Target, a VOC domain-containing protein from the Parcubacteria group: MIAHVSIHVLNYEKSKDFYTKALAPLGYEVVMDMSQHKVTGFGVKGMPDFWIIERKENSGGEHAAILVGDKSMVDKFYKAALEAGGKDNGAPGIREEYSPDYYAAFIFDLDGNNIEAVCFK

Starting design, a 69-residue minibinder: RKNKKRRYINVTEPVYNIIVTDGKLLVIFFSGKVEVYEAEPDEEIVVTDSDGRRYLADVETEEWHEIPQ

Here is the predicted structure of the unmutated complex.
């Protein structure tokens, strides 16, 4: 189990808007809003486990996978992320190469970070 | 070898997360409290929390890791 993950972004304000919209179908909301430091922690039930941090060098190219409760949440994440300005990196579907019940979608955020929502069965 | 100044900070609560950004060290506690420390690019900062866990932060690279027991 991972307690938290940090994703580095080039433009804090644009990425905060992106993630607010993309993560909403997963039940995420802003839990810790430290905009004066260009940091935001998103979470479910008050637990900020998904963090964005502005970094002007070497941002992008990171990967995080979020375990979600069902296929509907995976589908809604994918749609919301694309509508928020993300790029397709793998439409919702079974990933048999990983396991028979691995249902996931992949999106690039505004900086090329690979964000995945996954459920099992 | 590039010698950095090592700075030691003891905090009074368990640490939930550490963020190093823009010359600052943000120490985030399970209580939701945040302590912010200004820091210089040549500093390495060792944070020891109330449980004795230790974290090493590099201000220039903006990276950190927990120091194993």
């Amino acid at each position: 189990m991972i307690a938290h993950v940090s994703i580095h972004v080039l433009n804090y304000e644009k990425s905060k808007d992106f993630y607010t919209k993309a993560l909403a179908p997963l039940g995420y909301e802003v839990v810790m809003d430290m905009s004066q430091h260009k940091v935001t922690g998103f979470g479910v039930k008050g637990m900020p486990d998904f963090w964005i941090i502005e970094r002007k060098e070497n941002s992008g190219g990171e990967h995080a996978a979020i375990l979600v409760g069902d296929k509907s949440m995976v589908d809604k994440f994918y749609k919301a992320a694309l509508e928020a300005g993300g790029k397709d990196n793998g439409a919702p579907g079974i990933r048999e190469e990983y396991s028979p019940d691995y249902y996931a979608a992949f999106i690039f955020d505004l900086d090329g970070n690979n964000i995945e929502a996954v459920c099992f069965k | 070898r590039k010698n950095k100044k090592r700075r030691y900070i003891n905090v009074t609560e368990p640490v939930y997360n550490i963020i190093v950004t823009d010359g600052k060290l943000l120490v985030i506690f399970f209580s939701g409290k945040v302590e912010v420390y200004e820091a210089e690019p040549d500093e390495e900062i060792v944070v020891t929390d109330s449980d004795g866990r230790r974290y090493l932060a590099d201000v220039e690279t903006e990276e950190w890791h927990e120091i194993p027991q």

The site lay mostly on the target's strands, where Met32, Met34, Val39, Trp51 and Ile53 formed a hydrophobic patch. It also included His4, Ser6, Met47 and Pro48, the helical His37, and a loop bearing Arg55 and Lys56. The binder approached mainly with its second and third strands. All structures and outcomes here were computed, and none was confirmed by experiment.

## Asn17 to Tyr

In the Asn17 to Tyr mutant, predicted recognition of the target was better. On the binder's second strand, Asn17 had hydrogen bonded to target His4. The tyrosine still rested against His4, but also reached Trp51 and hydrogen bonded to Ser6. This longer reach apparently outweighed the loss of binder Tyr16's hydrogen bonds to Ala3 and His4, and of binder Trp64's contact with His4. The mutant became the current lead.

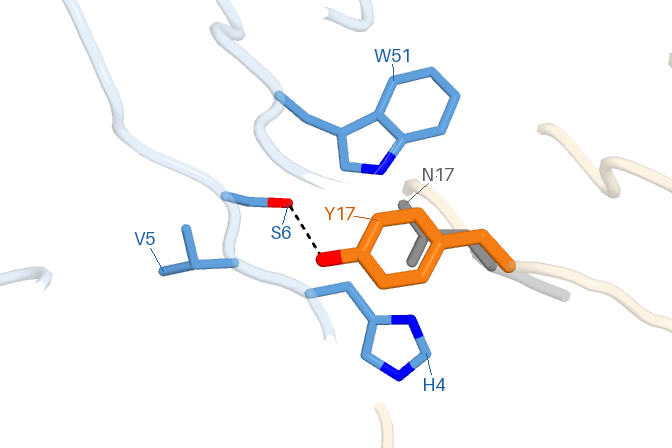
Asn17 to Tyr, with the old side chain in gray, the new one in orange, and target His4, Val5, Ser6 and Trp51 in blue. Here and below, any dashes link polar atoms that lie close in one sampled model; the discussion ignores those that don't recur across predictions.

## Tyr16 to Met and Tyr17 to Asn

Once Tyr16 to Met and Tyr17 to Asn were in the sequence, predicted affinity was lower. Met16 touched target Pro48 and made a backbone hydrogen bond to His4, but lacked the tyrosine's contact with Met47 and its bond to the Pro48 backbone. Asn17 gave up Trp51 and Ser6. Undoing the previous swap probably contributed, so the methionine's own effect remained unclear.

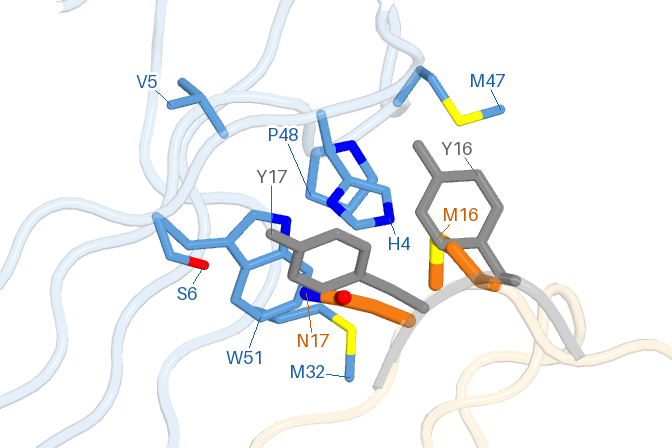
Tyr16 to Met and Tyr17 to Asn, with target residues including His4, Ser6, Met47, Pro48 and Trp51.

## Glu62 to Arg

Once Glu62 to Arg was introduced, the modelled interaction weakened. Glu62, on the binder's seventh strand, had only grazed target Arg55. The new arginine lay against it, and repulsion between the positive charges was the likely cost.

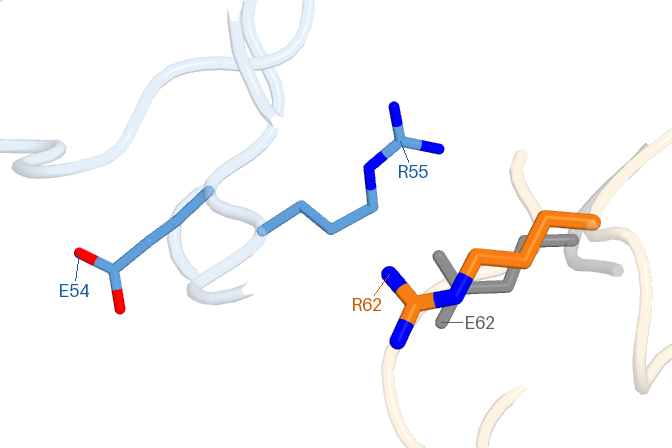
Glu62 to Arg, beside target Glu54 and Arg55.

## Lys24 to Arg

Versus the current lead, the Lys24 to Arg mutant was predicted to be the weaker binder. This third-strand lysine had leaned on target His37, which the arginine hardly reached. The charge was unchanged, so side-chain shape probably mattered. A salt bridge appeared between binder Glu62 and target Arg55 but did not make up the difference.

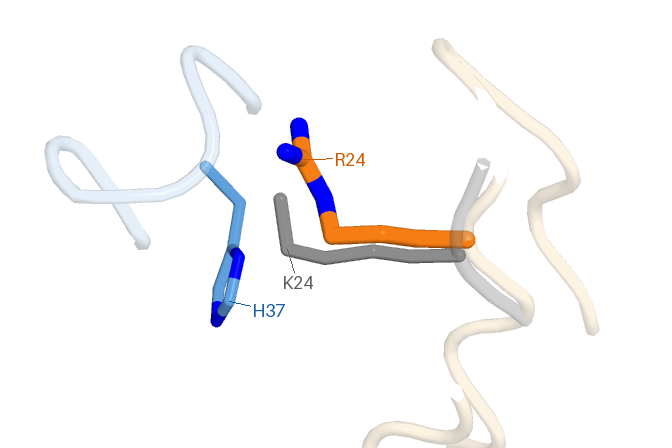
Lys24 to Arg, beside target His37.

## Thr21 to Ile

The Thr21 to Ile mutant was predicted to bind the target worse. In the loop after the binder's second strand, isoleucine kept the threonine's contact with target Ile53 and added Lys38 and Val39. The contacts did not explain the decline, though the spot may favor a smaller or more polar residue.

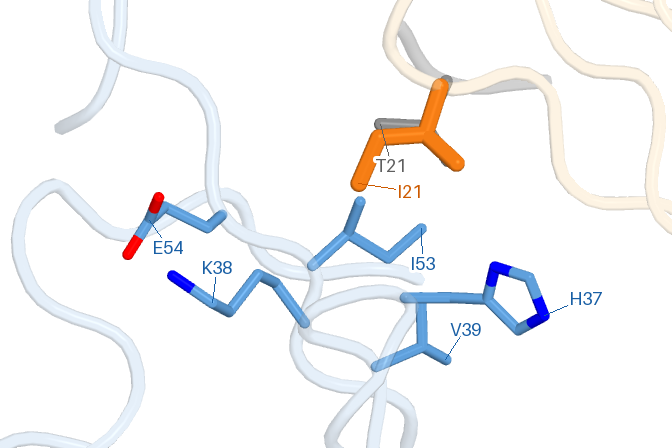
Thr21 to Ile, with target His37, Lys38, Val39, Ile53 and Glu54.

## Ile28 to Pro

In the Ile28 to Pro mutant, computed recognition of the target was far poorer. Ile28 had sat against target Met32 and Trp51, whereas proline reached only Met32. Binder Tyr16 also lost its hold on Met47 and Pro48, although binder Trp64 regained His4. Proline lacks a backbone NH and fits strands poorly, so it may have distorted the third strand and shifted its neighbor.

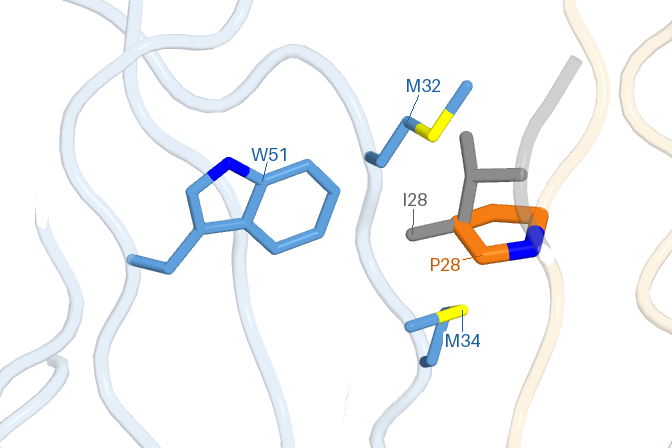
Ile28 to Pro, with target Met32, Met34 and Trp51.

## Phe30 to Glu and Glu62 to Gly

With Phe30 to Glu and Glu62 to Gly in the sequence, expected affinity was higher. Loop position 30 had no stable target contact before or after, and Gly62 only brushed target His8 and Arg55. The gains lay elsewhere: the backbones of binder Val20 and Thr21 hydrogen bonded to Arg55, and Tyr17 bonded to the backbone of target Ser6. Removing the Glu62 side chain may have let Arg55 settle against the binder, but neither swap was tested alone. Both were carried into the current lead.

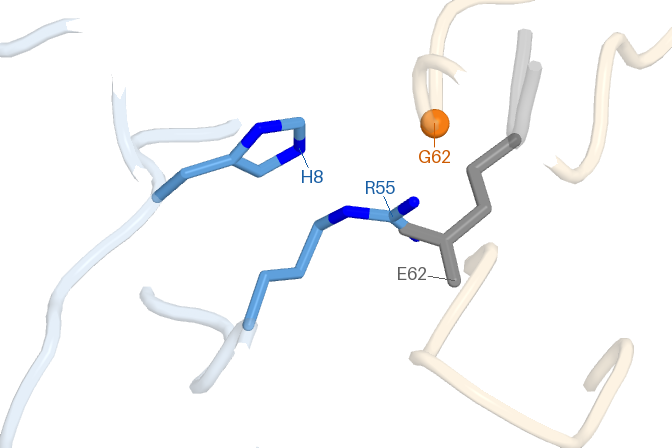
Glu62 to Gly, with target His8 and Arg55.

## Asp22 to Asn and Ile28 to Arg

Once Asp22 to Asn and Ile28 to Arg were introduced, the predicted interaction weakened sharply. The binder could no longer be placed reliably, so its new contacts were unknown. In the current lead, the loop residue Asp22 formed a salt bridge with target Arg55 and a hydrogen bond to the Lys56 backbone, while Ile28 covered Met32 and Trp51. Neutralizing the acid, pushing a charge into the hydrophobic patch, or both could have been responsible.

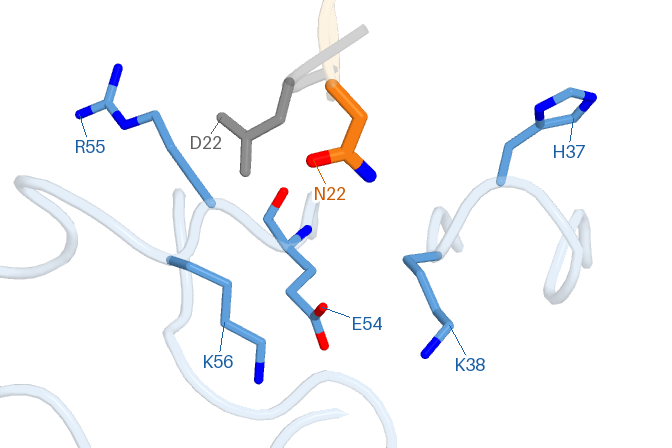
Asp22 to Asn, with target His37, Lys38, Glu54, Arg55 and Lys56.

## Phe29 to Asp

Versus the current lead, the Phe29 to Asp mutant was modelled as a roughly equal binder. Neither residue at this third-strand position made lasting contact with the target, which probably explained why so large a chemical change was tolerated. The swap was not kept.

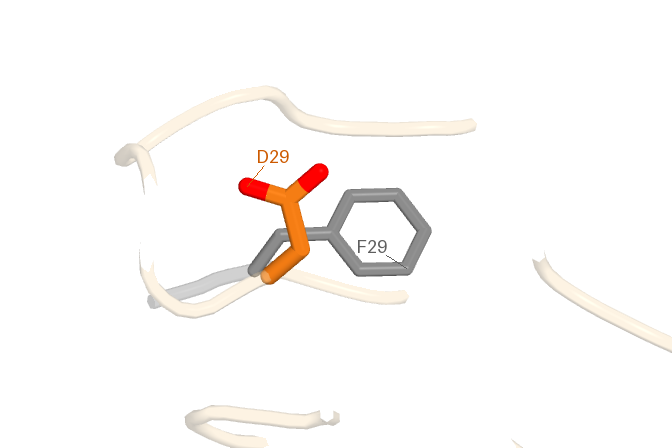
Phe29 to Asp, with no target residue near enough to draw.

## Ile19 to Phe

The Ile19 to Phe mutant was predicted to bind the target far worse. Ile19, on the second strand, had nestled among target Val39, Trp51 and Ile53. With phenylalanine, no trustworthy arrangement of the complex emerged. Both residues are hydrophobic, so the rigid ring was probably too large or the wrong shape for the space.

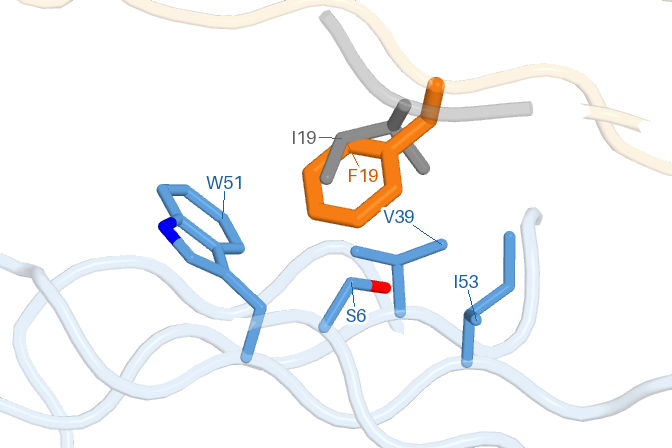
Ile19 to Phe, with target Ser6, Val39, Trp51 and Ile53.

## Asp22 to Trp

In the Asp22 to Trp mutant, predicted recognition of the target was much poorer. Tryptophan lay against target Lys56 but lost the aspartate's packing and salt bridge with Arg55, along with its hydrogen bond to the Lys56 backbone. A bulky ring seemed a poor substitute for those polar interactions.

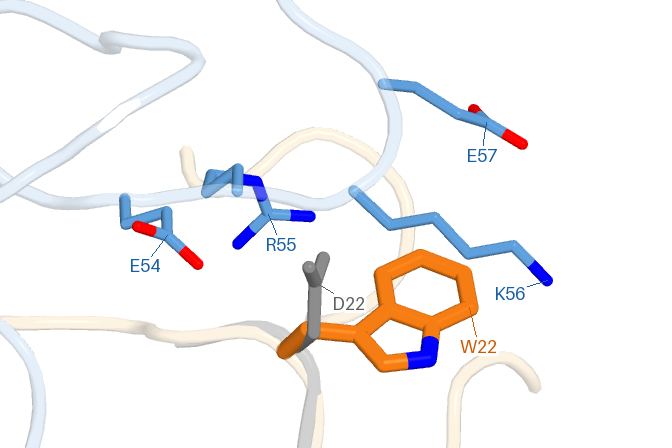
Asp22 to Trp, with target Glu54, Arg55, Lys56 and Glu57.

## Tyr16 to Phe and Ile19 to Val

Once Tyr16 to Phe and Ile19 to Val were in the sequence, computed affinity was lower. Phe16 still touched target His4, Met47 and Pro48, but without a hydroxyl it lost the hydrogen bond to the Pro48 backbone. Val19 met the same target residues as isoleucine with one carbon fewer. The missing bond or looser packing could each have mattered, and the pair did not separate them.

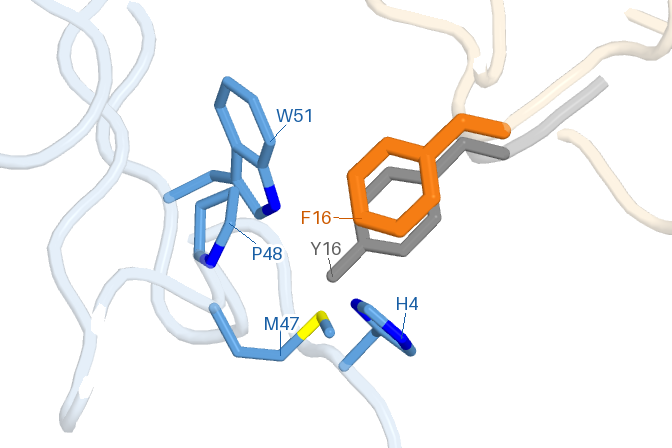
Tyr16 to Phe, with target His4, Met47, Pro48 and Trp51.

## Ile67 to Leu

After Ile67 to Leu was introduced, the modelled interaction persisted essentially unaltered. This loop position near the binder's C terminus did not engage the target consistently with either side chain. The current lead kept its isoleucine.

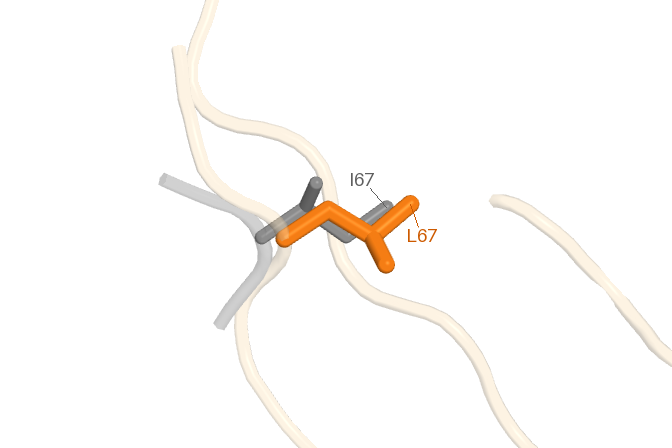
Ile67 to Leu, with no target residue within drawing range.

## Gly23 to Asp

Versus the current lead, the Gly23 to Asp mutant was predicted to be the stronger binder. Neither residue at this loop position held a steady target contact, though binder Tyr16 gained a hydrogen bond to target His4 elsewhere. Local contacts offered no explanation. Aspartate might have restrained the loop carrying Asp22, or complemented the positive charge of target Arg55 and Lys56. The swap joined the current lead.

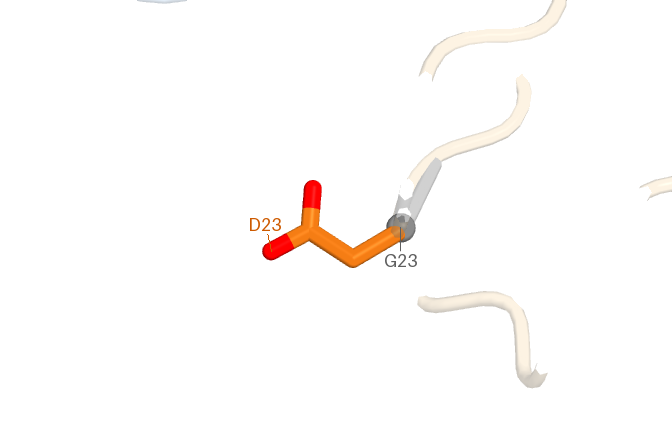
Gly23 to Asp, with no target residue close enough to show.

## Asp22 to Met

The Asp22 to Met mutant was expected to bind the target worse. Methionine rested on target Arg55 and Lys56 as the aspartate had, but made neither the salt bridge nor the hydrogen bond to the Lys56 backbone. This suggested that packing alone could not replace the carboxylate.

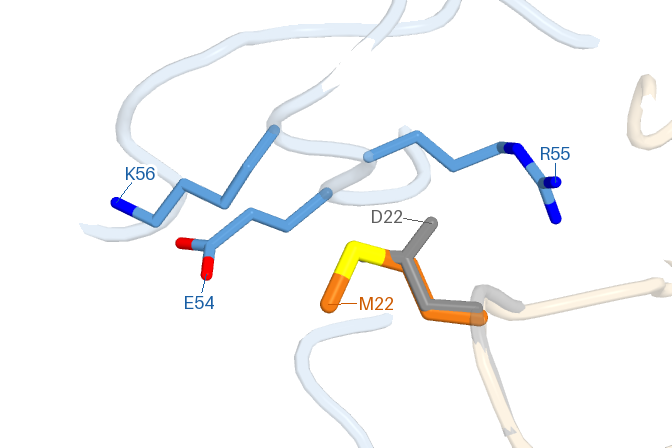
Asp22 to Met, with target Glu54, Arg55 and Lys56.

## Asp22 to Ala

In the Asp22 to Ala mutant, modelled recognition of the target was poorer. Alanine only skimmed target Arg55 and lost Lys56 altogether. Small, flexible and bulky replacements had now all fallen short, pointing to the aspartate's polar interactions as the common loss.

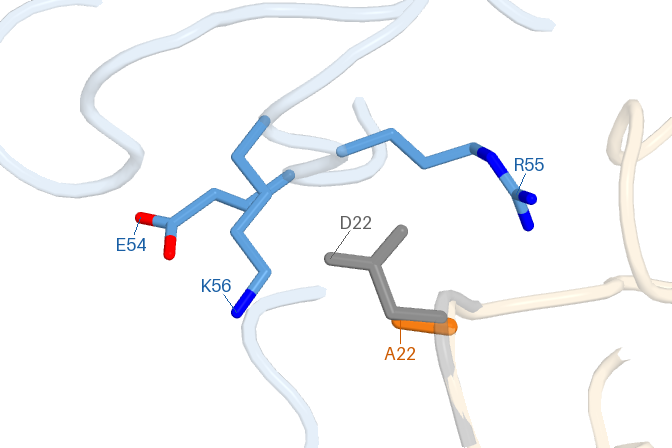
Asp22 to Ala, with target Glu54, Arg55 and Lys56.

## Glu60 to Asn

With Glu60 to Asn in the sequence, predicted affinity was about the same. This loop residue hydrogen bonded to target Arg55 through its backbone, and asparagine did likewise, so the side chain appeared to matter little. Binder Tyr16 lost its hydrogen bond to target His4 without evident cost. The swap was not kept.

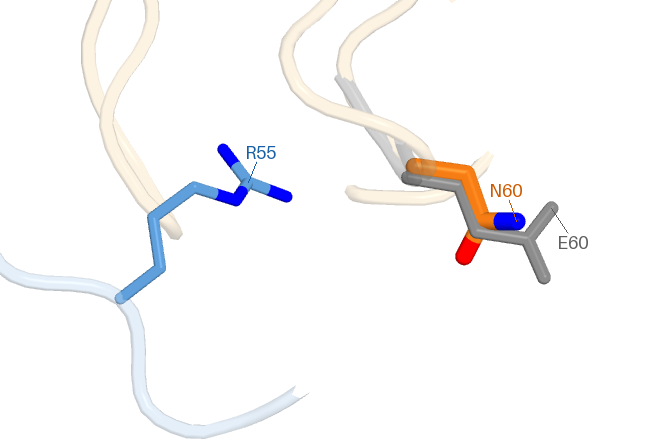
Glu60 to Asn, beside target Arg55.

## The final design and what the target wants

Best design overall: RKNKKRRYINVTEPVYYIIVTDDKLLVIFESGKVEVYEAEPDEEIVVTDSDGRRYLADVETGEWHEIPQ

It carried Asn17 to Tyr, Gly23 to Asp, Phe30 to Glu and Glu62 to Gly. It was predicted to bind far better than the start, and its interface was modelled with confidence.

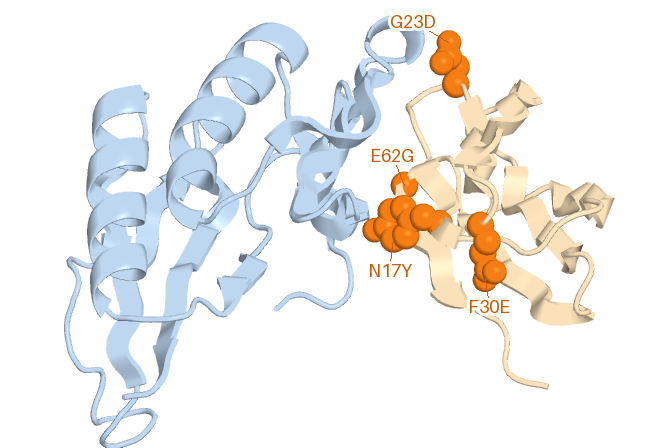
The whole final complex, with the target in pale blue, the binder in pale orange and the side chains that differ from the start as orange spheres.

The predictions favored a binder whose strands covered the hydrophobic patch with aliphatic side chains: Ile19 against target Val39, Trp51 and Ile53, and Ile28 against Met32 and Trp51. Binder Leu26, Val34 and Val36 covered Met34 and His37 between them but were never varied, and lysine suited position 24, against His37, better than arginine. Tyrosines were favored at 16 and 17, combining ring packing with hydrogen bonds to the target's Pro48 backbone and Ser6, respectively.

At the target's basic loop, the predictions favored binder Asp22 paired with Arg55, with further hydrogen bonds to that arginine from the binder backbone at 20, 21, 59 and 60. Aspartate at 23 helped, apparently indirectly, as did Glu30 and Gly62 taken together.

The single swaps most strongly disfavored were phenylalanine at 19, proline at 28 and tryptophan at 22. The predictions also argued against methionine or alanine at 22, isoleucine at 21, and an arginine at 62 facing target Arg55.